Student: The target is a Rieske (2Fe-2S) protein from Calditrichota, possibly a single domain of it, and the site spans loops and parts of helices and strands.

The target sequence is: MSAGWIKAAPARKVKERFGLGIKLNGLSIALFRHGGKVYALKNRCSHQGAPIHDGYVKEGYAVCPHHQWQFRLSDGAFINNEHIKLPTYPVREEDGIIYILLDNNRNEE

The starting binder, an antibody Fv, is: VH: QVQLQQSRAELARPGASVKMSCKASGYTFTLYEMQWVKQRPGQALEWIGYIDPRYDDTKNNQKFKDKATLTADKSSSTAYMQLSSLTSDDSAVYYCARGYWFFDYWGQGTTLTVSS VL: DIVLTQSPAILSVTPGDSVSLSCRASQSVMPLLHWYQQRSHESPRLLITYATDLASGIPSRFSGNGSGTDFTLNINSVETEDFGMYFCQQSYRDTATFGGGTKLEIK

This is the structural model for those sequences.
Amino acid sequence: MSAGWIKAAPARKVKERFGLGIKLNGLSIALFRHGGKVYALKNRCSHQGAPIHDGYVKEGYAVCPHHQWQFRLSDGAFINNEHIKLPTYPVREEDGIIYILLDNNRNEE
Amino acid sequence: QVQLQQSRAELARPGASVKMSCKASGYTFTLYEMQWVKQRPGQALEWIGYIDPRYDDTKNNQKFKDKATLTADKSSSTAYMQLSSLTSDDSAVYYCARGYWFFDYWGQGTTLTVSS
Amino acid sequence: DIVLTQSPAILSVTPGDSVSLSCRASQSVMPLLHWYQQRSHESPRLLITYATDLASGIPSRFSGNGSGTDFTLNINSVETEDFGMYFCQQSYRDTATFGGGTKLEIK
């Protein structure tokens, strides 16, 4: 694993059926599997900060459990206004382990 | 062209076990859960459980915990369900169905008849 | 366990009638509620996903609405091919369950 990649979870724990919430270096992160690939997003729905991992995946979007706001898994873009984005993180799956690349400078993307 | 082909009808005696199969084609077998559903004649659909063939993870409806055992063979893209300690209540059509959130493709069903 | 209660159990109609079938969940399932049709001697057929989304190949006379605990399947102008059983199914978390079904039969 290259420098900057952090072990996040066993790959078998990230299912297509529902998201997995994790804490990684103080960040709350939601992991979703969709089409066999794993995605990582900030684990807070903008509305009331609800954990997004408690929602579901629909057509490449993570869906907030309380108000059904939809954020694209690939880049976090809100379906109704792509200028609104949840933070996302690069993911690698290697040897049955999910790794996430965290960016210390907290860019707005 | 997704297809789920189930094994032939079974006739069994009370107390026996049977193992039925569901062969998948037209998609990548490990990308979807395989669901199993029971339907007695004229009755509702009853969810038995699923297998996730990527990791051999299973989940059964609690009602079927000691009745149904779900397995898969990735090399042949085939899911299996074994029913044990058969009774007349196990006489039903059993379907396999593909999917996580919803079940978009269904097998044709395997009829099991349990009689003395 | 999440229980889905479908009503009515039997709905007798004449072709051309418009009908609504109810599915109620014992707790919120968000819009993770899906509808299936089963004609006599056939496997179930997916009709509606996520409470409202029409599945591929399904005629537009079918529609769904609802969220949370109360869901409805609507059939506008029932056709003879629509008679059969209708089931709702939830997919909240790590389980799936079906409702008891509504039989749509010719009056």

How do they meet?

Tutor: The heavy chain faces a charged patch that includes the target's R12, K15, E16 and R17. The light chain gathers around Y56 and also reaches R17, F18 and K58. Binder residues carry H: or L: for heavy or light, target residues have no prefix, and numbering runs sequentially along each chain. All structures and outcomes here are computed, and none is confirmed by experiment. Each mutant is compared with the parent sequence, the best design up to that point.

Student: What happens with H:W101L/L:M30L?

Tutor: Predicted affinity is higher, and both swaps enter the parent sequence. In CDR-H3, the tryptophan lies against R17 and Y56, while the smaller leucine keeps only R17. In CDR-L1, leucine covers Y56 and P65 as methionine does. The big ring therefore seems dispensable, though either swap could supply the gain.

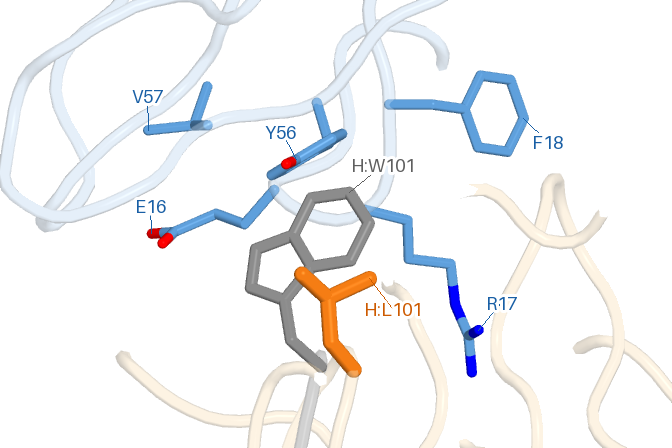
H:W101L is shown near R17 and Y56, with the old side chain gray, the new one orange and target residues blue. The close-ups each come from a single predicted structure, whose polar contacts are dashed; only those that persist from model to model count as bonds in the text.

Student: And L:R93Q/L:D94I, in CDR-L3?

Tutor: Computed binding goes down sharply. In the parent sequence both residues touch F18, while L:R93 forms a salt bridge with D54 and L:D94 with R17. Neutral replacements cannot pair charges, which may be the cost, but the mutant has no reliable placement to inspect.

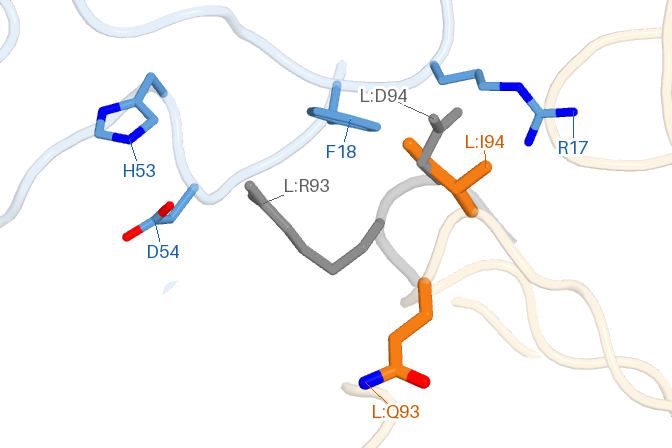
L:R93Q/L:D94I is overlaid on the parent pose beside R17, F18 and D54.

Student: What about H:Y100N/L:P31M?

Tutor: That is a predicted gain, and both swaps carry forward. Asparagine in CDR-H3 keeps tyrosine's contact with E16 and adds a backbone hydrogen bond to R17. In CDR-L1, methionine rests on Q68 where proline rests on Y56. The salt bridge from L:D94 to R17 disappears, so it appears not to be essential.

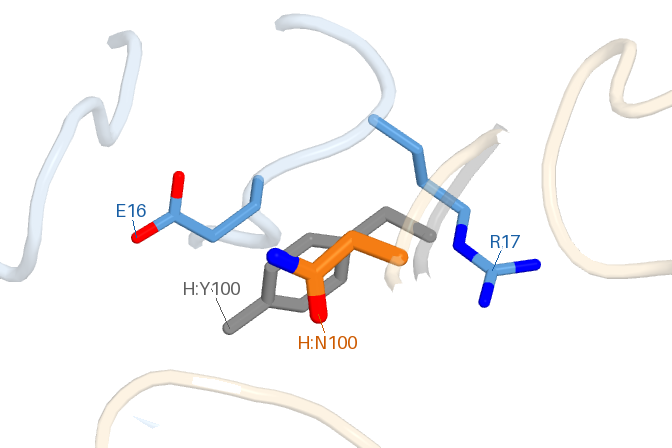
H:Y100N is shown with E16 and R17.

Student: How does H:N100E/L:R93M fare?

Tutor: Predicted affinity is much lower. H:N100 sits against E16, so a glutamate there could be repelled. L:R93 only grazes R17 and F18 in this parent sequence, yet methionine might still disturb its loop. The mutant's pose is too uncertain to check either idea.

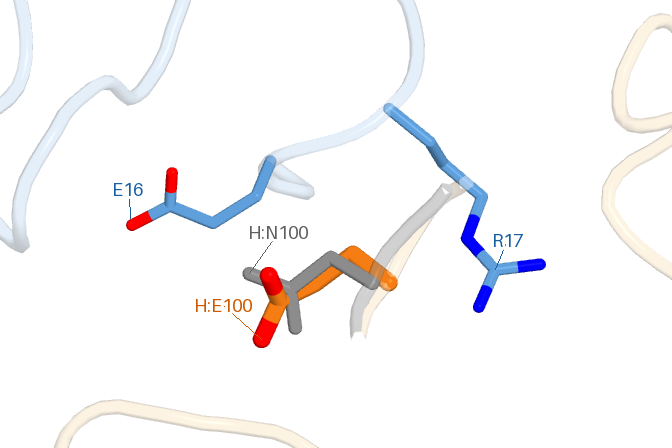
H:N100E is overlaid on the parent pose near E16 and R17.

Student: What does H:Y50E/H:D57Y do in CDR-H2?

Tutor: Computed binding goes down. H:Y50 leans on R17, whereas glutamate pairs with K15. H:D57 gives up its own bridge to K15, and its replacement lies against R12 and hydrogen bonds to it. Meanwhile H:E33 loses its salt bridge to R17, which may outweigh the new contacts.

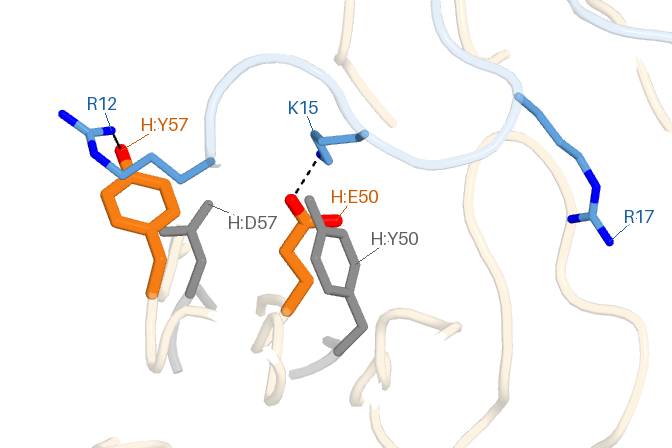
H:Y50E/H:D57Y appears with R12, K15 and R17.

Student: And H:Q35M/H:L101I?

Tutor: Computed binding goes up, so this becomes the parent sequence. H:Q35 in CDR-H1 only brushes R17, and methionine makes no lasting contact. H:L101 presses on R17, while isoleucine merely skims E16, R17 and V57. Elsewhere, L:M31 now reaches Y56. These contacts hardly explain the gain; better packing within the antibody is one possibility.

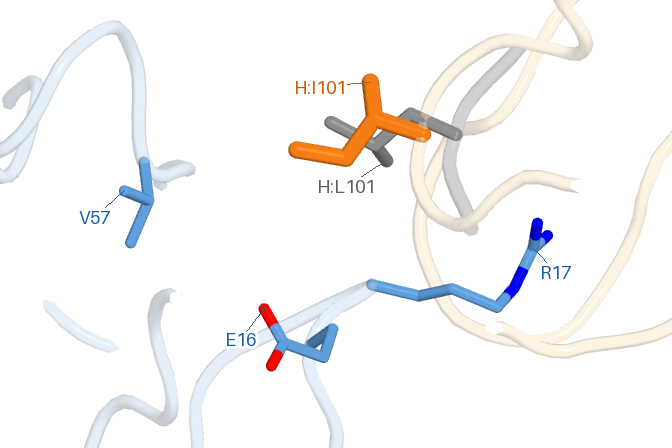
H:L101I is shown beside E16, R17 and V57.

Student: What comes of H:Y55F/L:D53N?

Tutor: A large predicted loss. In CDR-H2, phenylalanine still lies on A11 and R12, but lacks the hydroxyl that lets tyrosine hydrogen bond to R33 and E93. In CDR-L2, asparagine trades a salt bridge with K58 for a hydrogen bond to Y56. The antibody shifts, suggesting that one or both original polar groups help position it.

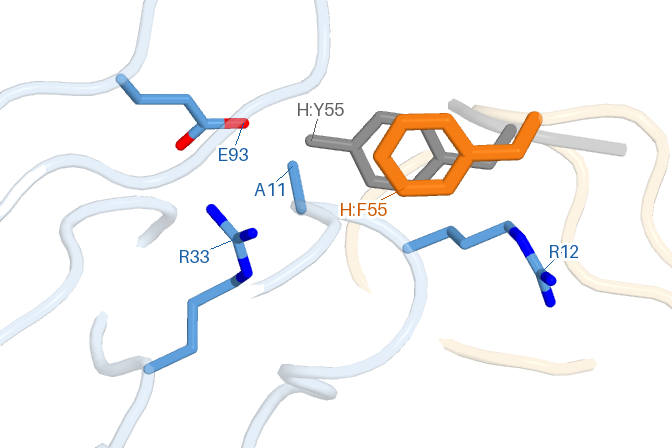
H:Y55F is drawn with A11, R12, R33 and E93.

Student: How about L:L32Y/L:S91G?

Tutor: Predicted affinity is far lower. Tyrosine in CDR-L1 keeps leucine's contact with Y56 and adds hydrogen bonds to the backbone of D54 and G55. In CDR-L3, a faint touch on R17 becomes one on F18. However, the pose moves and H:E33 stops packing against R17. The bulkier ring may make its bonds at the expense of the overall fit, or glycine may loosen its loop.

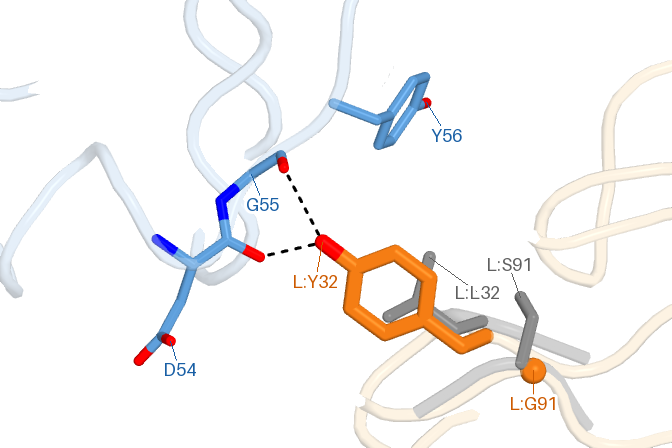
L:L32Y/L:S91G is shown near D54, G55 and Y56, with the parent overlaid on the mutant's pose.

Student: What happens with H:Y55R/L:T95P?

Tutor: Computed binding goes down steeply, and no dependable pose emerges. Arginine would replace tyrosine's packing and hydrogen bonds with a positive charge near R12 and R33. L:T95 in CDR-L3 makes a backbone hydrogen bond to R17, which proline, being rigid and lacking an amide hydrogen, could disrupt.

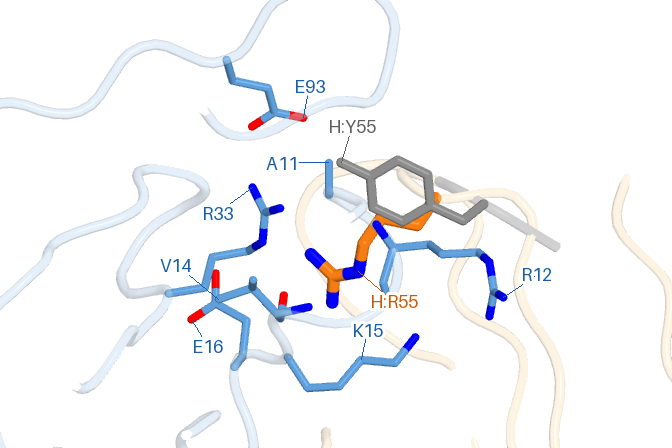
H:Y55R is overlaid on the parent pose among A11, R12, R33 and E93.

Student: And H:E33Y/L:D94R?

Tutor: The predicted loss is large. H:E33 in CDR-H1 lies against R17 and pairs with its charge, while L:D94 touches F18. The new contacts are uncertain, but removing acids and adding an arginine near R17 probably spoils the charge match.

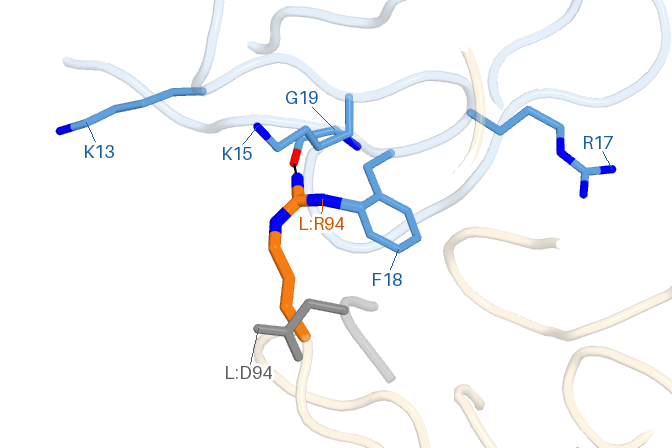
L:D94R appears with K15, R17 and F18.

Student: What about H:L31N/H:Y50I?

Tutor: Predicted affinity is essentially unchanged, and the parent sequence stays. H:L31 in CDR-H1 is peripheral, and asparagine likewise just skims E16 and G36. Isoleucine takes over tyrosine's packing on R17, although H:N100 loses its backbone hydrogen bond. An aromatic ring seems optional at H:50.

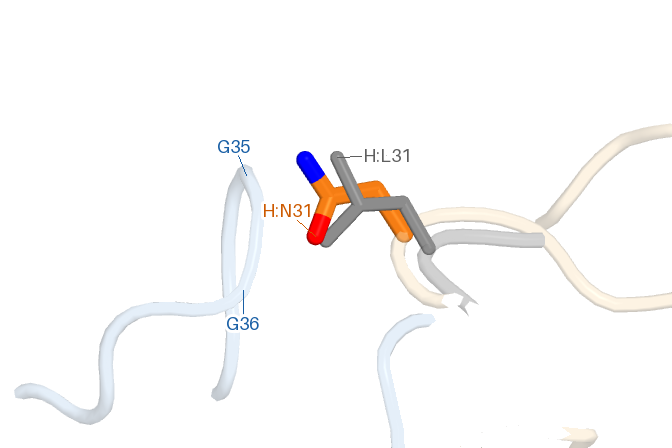
H:L31N is shown near G35 and G36.

Student: How does H:Y50V/H:D57T compare?

Tutor: Computed binding goes down a long way, with the antibody's placement unresolved. Valine may be too short to reach R17 as tyrosine and isoleucine do, and threonine cannot keep the salt bridge from H:D57 to K15. Both mutants replacing that aspartate fare worse, but both also alter H:Y50.

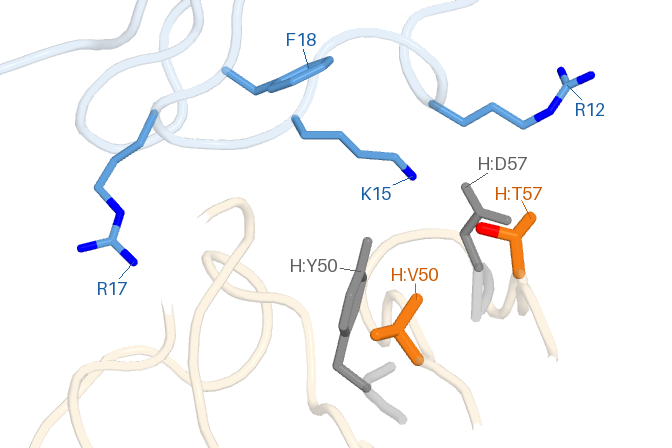
H:Y50V/H:D57T is drawn with R12, K15, R17 and F18.

Student: What does H:N100S/L:L30N do?

Tutor: It brings a large predicted loss. Serine hydrogen bonds to the E16 backbone and touches F18, in place of asparagine's packing on E16 and bond to R17. L:N30 only brushes P65, where leucine covers both P65 and Y56, and L:M31 leaves Y56 too. Thinner hydrophobic cover on that ring is a plausible cause.

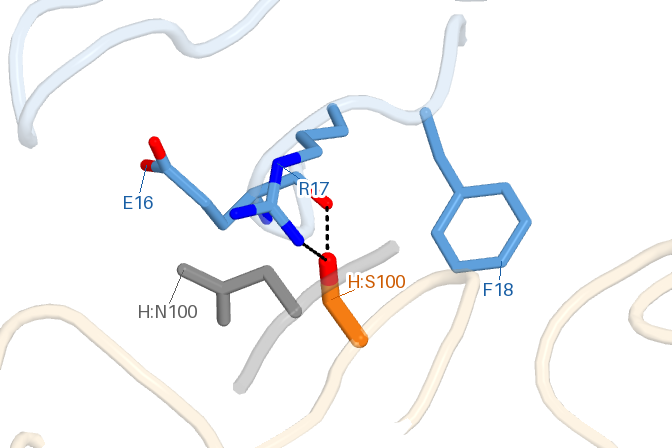
H:N100S is shown with E16, R17 and F18.

Student: And H:E33P/L:A96G?

Tutor: Predicted affinity is much lower, and the pose cannot be trusted. Proline removes the acid paired with R17 and constrains the backbone. L:A96 in CDR-L3 scarcely meets R17, so the heavy chain swap is the likelier cause, though glycine could add unhelpful flexibility.

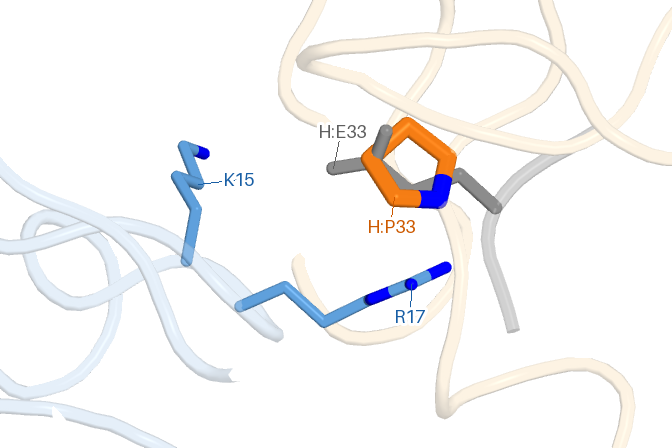
H:E33P appears beside K15 and R17.

Student: What comes of H:I101L/L:M31L?

Tutor: Computed binding goes down markedly. H:L101 settles on F18 instead of skimming E16, R17 and V57, and L:L31 keeps Q68 but exchanges Y56 for P65. The antibody moves, with H:E33 pairing with K15. Since earlier parent sequences tolerate H:L101, losing the flexible methionine may matter more, but neither swap is tested alone.

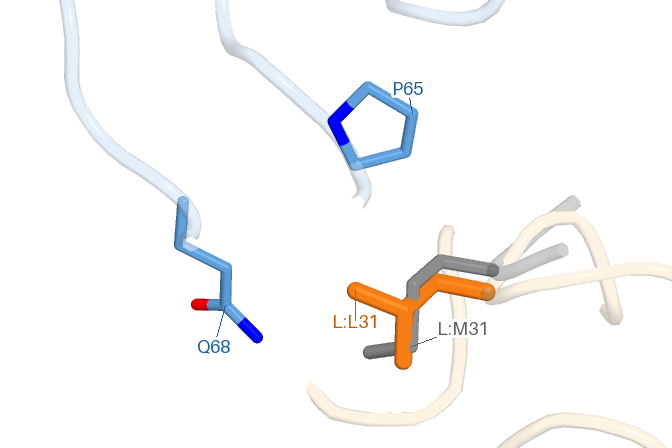
L:M31L is shown by P65 and Q68, with the parent overlaid on the mutant's pose.

Student: How about L:Y50L/L:D94N?

Tutor: That is a heavy predicted loss. L:Y50 in CDR-L2 lies against Y56 and K58 and hydrogen bonds to the V57 backbone; leucine retains only Y56, and the pose changes. L:N94 touches F18 just as aspartate does. This points toward the missing tyrosine, although the lost charge could contribute.

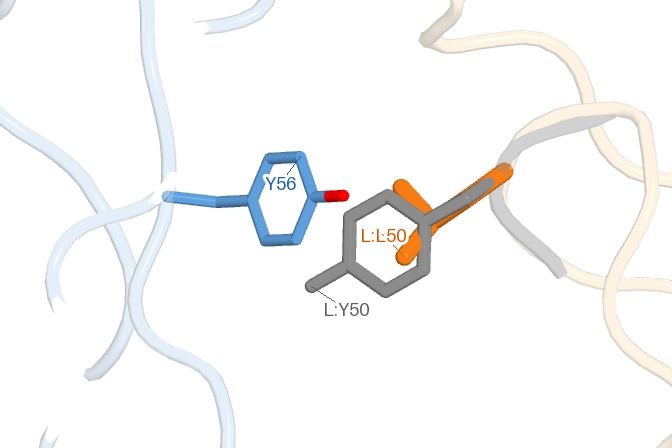
L:Y50L is shown by Y56, with the parent overlaid on the mutant's pose.

Student: What happens with H:Y50R/L:L32Y?

Tutor: Predicted affinity is far lower. Instead of packing on R17, H:R50 sits near the similarly charged K15. L:Y32 again bonds to the backbone of D54 and G55, this time without leucine's contact with Y56. Both mutants carrying it shift the pose, so it may be too large, and charge repulsion could add to the cost here.

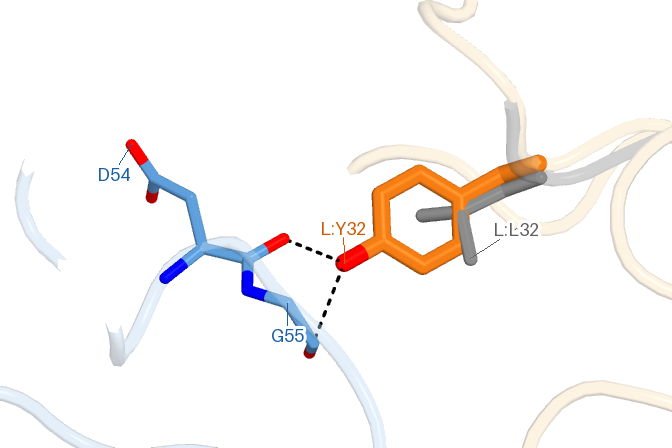
L:L32Y is shown near D54 and G55, with the parent overlaid on the mutant's pose.

Student: And H:N100D/L:L30F?

Tutor: Computed binding goes down sharply, leaving no convincing pose. Aspartate resembles asparagine in shape but, like the earlier glutamate, would put negative charge beside E16. Phenylalanine may also crowd the space leucine fills against Y56 and P65.

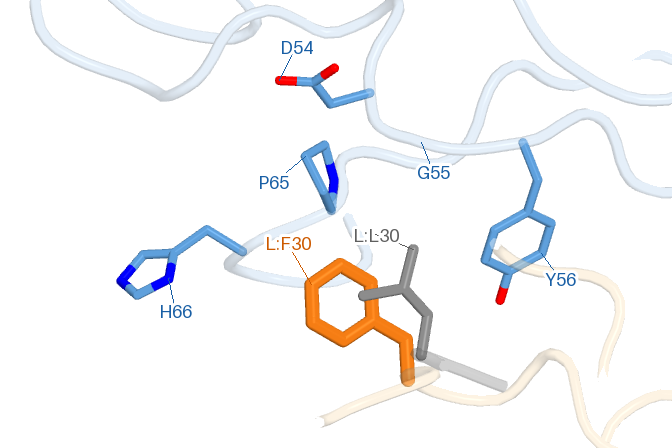
L:L30F is overlaid on the parent pose near Y56 and P65.

Student: Which design is best overall?

Tutor: The one carrying H:Q35M/H:Y100N/H:W101I/L:M30L/L:P31M relative to the start. Its predicted affinity is much higher, and its interface is modelled with confidence.

Its sequence is: VH: QVQLQQSRAELARPGASVKMSCKASGYTFTLYEMMWVKQRPGQALEWIGYIDPRYDDTKNNQKFKDKATLTADKSSSTAYMQLSSLTSDDSAVYYCARGNIFFDYWGQGTTLTVSS VL: DIVLTQSPAILSVTPGDSVSLSCRASQSVLMLLHWYQQRSHESPRLLITYATDLASGIPSRFSGNGSGTDFTLNINSVETEDFGMYFCQQSYRDTATFGGGTKLEIK

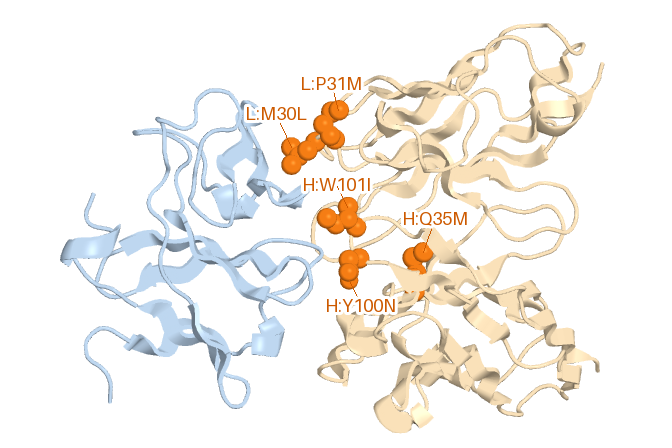
The final complex has the target in pale blue, the binder in pale orange and side chains that differ from the start as orange spheres.

Student: So what does this target want from a binder?

Tutor: The predictions favor holding both R17 and Y56, though paired swaps make each position's role an inference. Around the basic patch, they favor acids, with H:E33 facing R17 and H:D52 and H:D57 facing K15. R17 also takes packing from tyrosine or isoleucine at H:50, and backbone hydrogen bonds from H:N100, L:R93 and L:T95. Tyrosine at H:55 offers a ring to A11 and R12 and a hydroxyl to R33 and E93.

Around Y56, they favor medium-sized hydrophobic side chains, namely L:L30, L:M31 and L:L32, with L:Y50 bonding to the V57 backbone and L:D53 pairing with K58. H:101 can do without a large ring.

They disfavor an acid at H:100, arginine at H:50 or H:55, aromatic bulk at L:30 or L:32, and removing the acids that face the basic patch. New hydrogen bonds or salt bridges do not rescue computed binding in the mutants that pull H:E33 away from R17.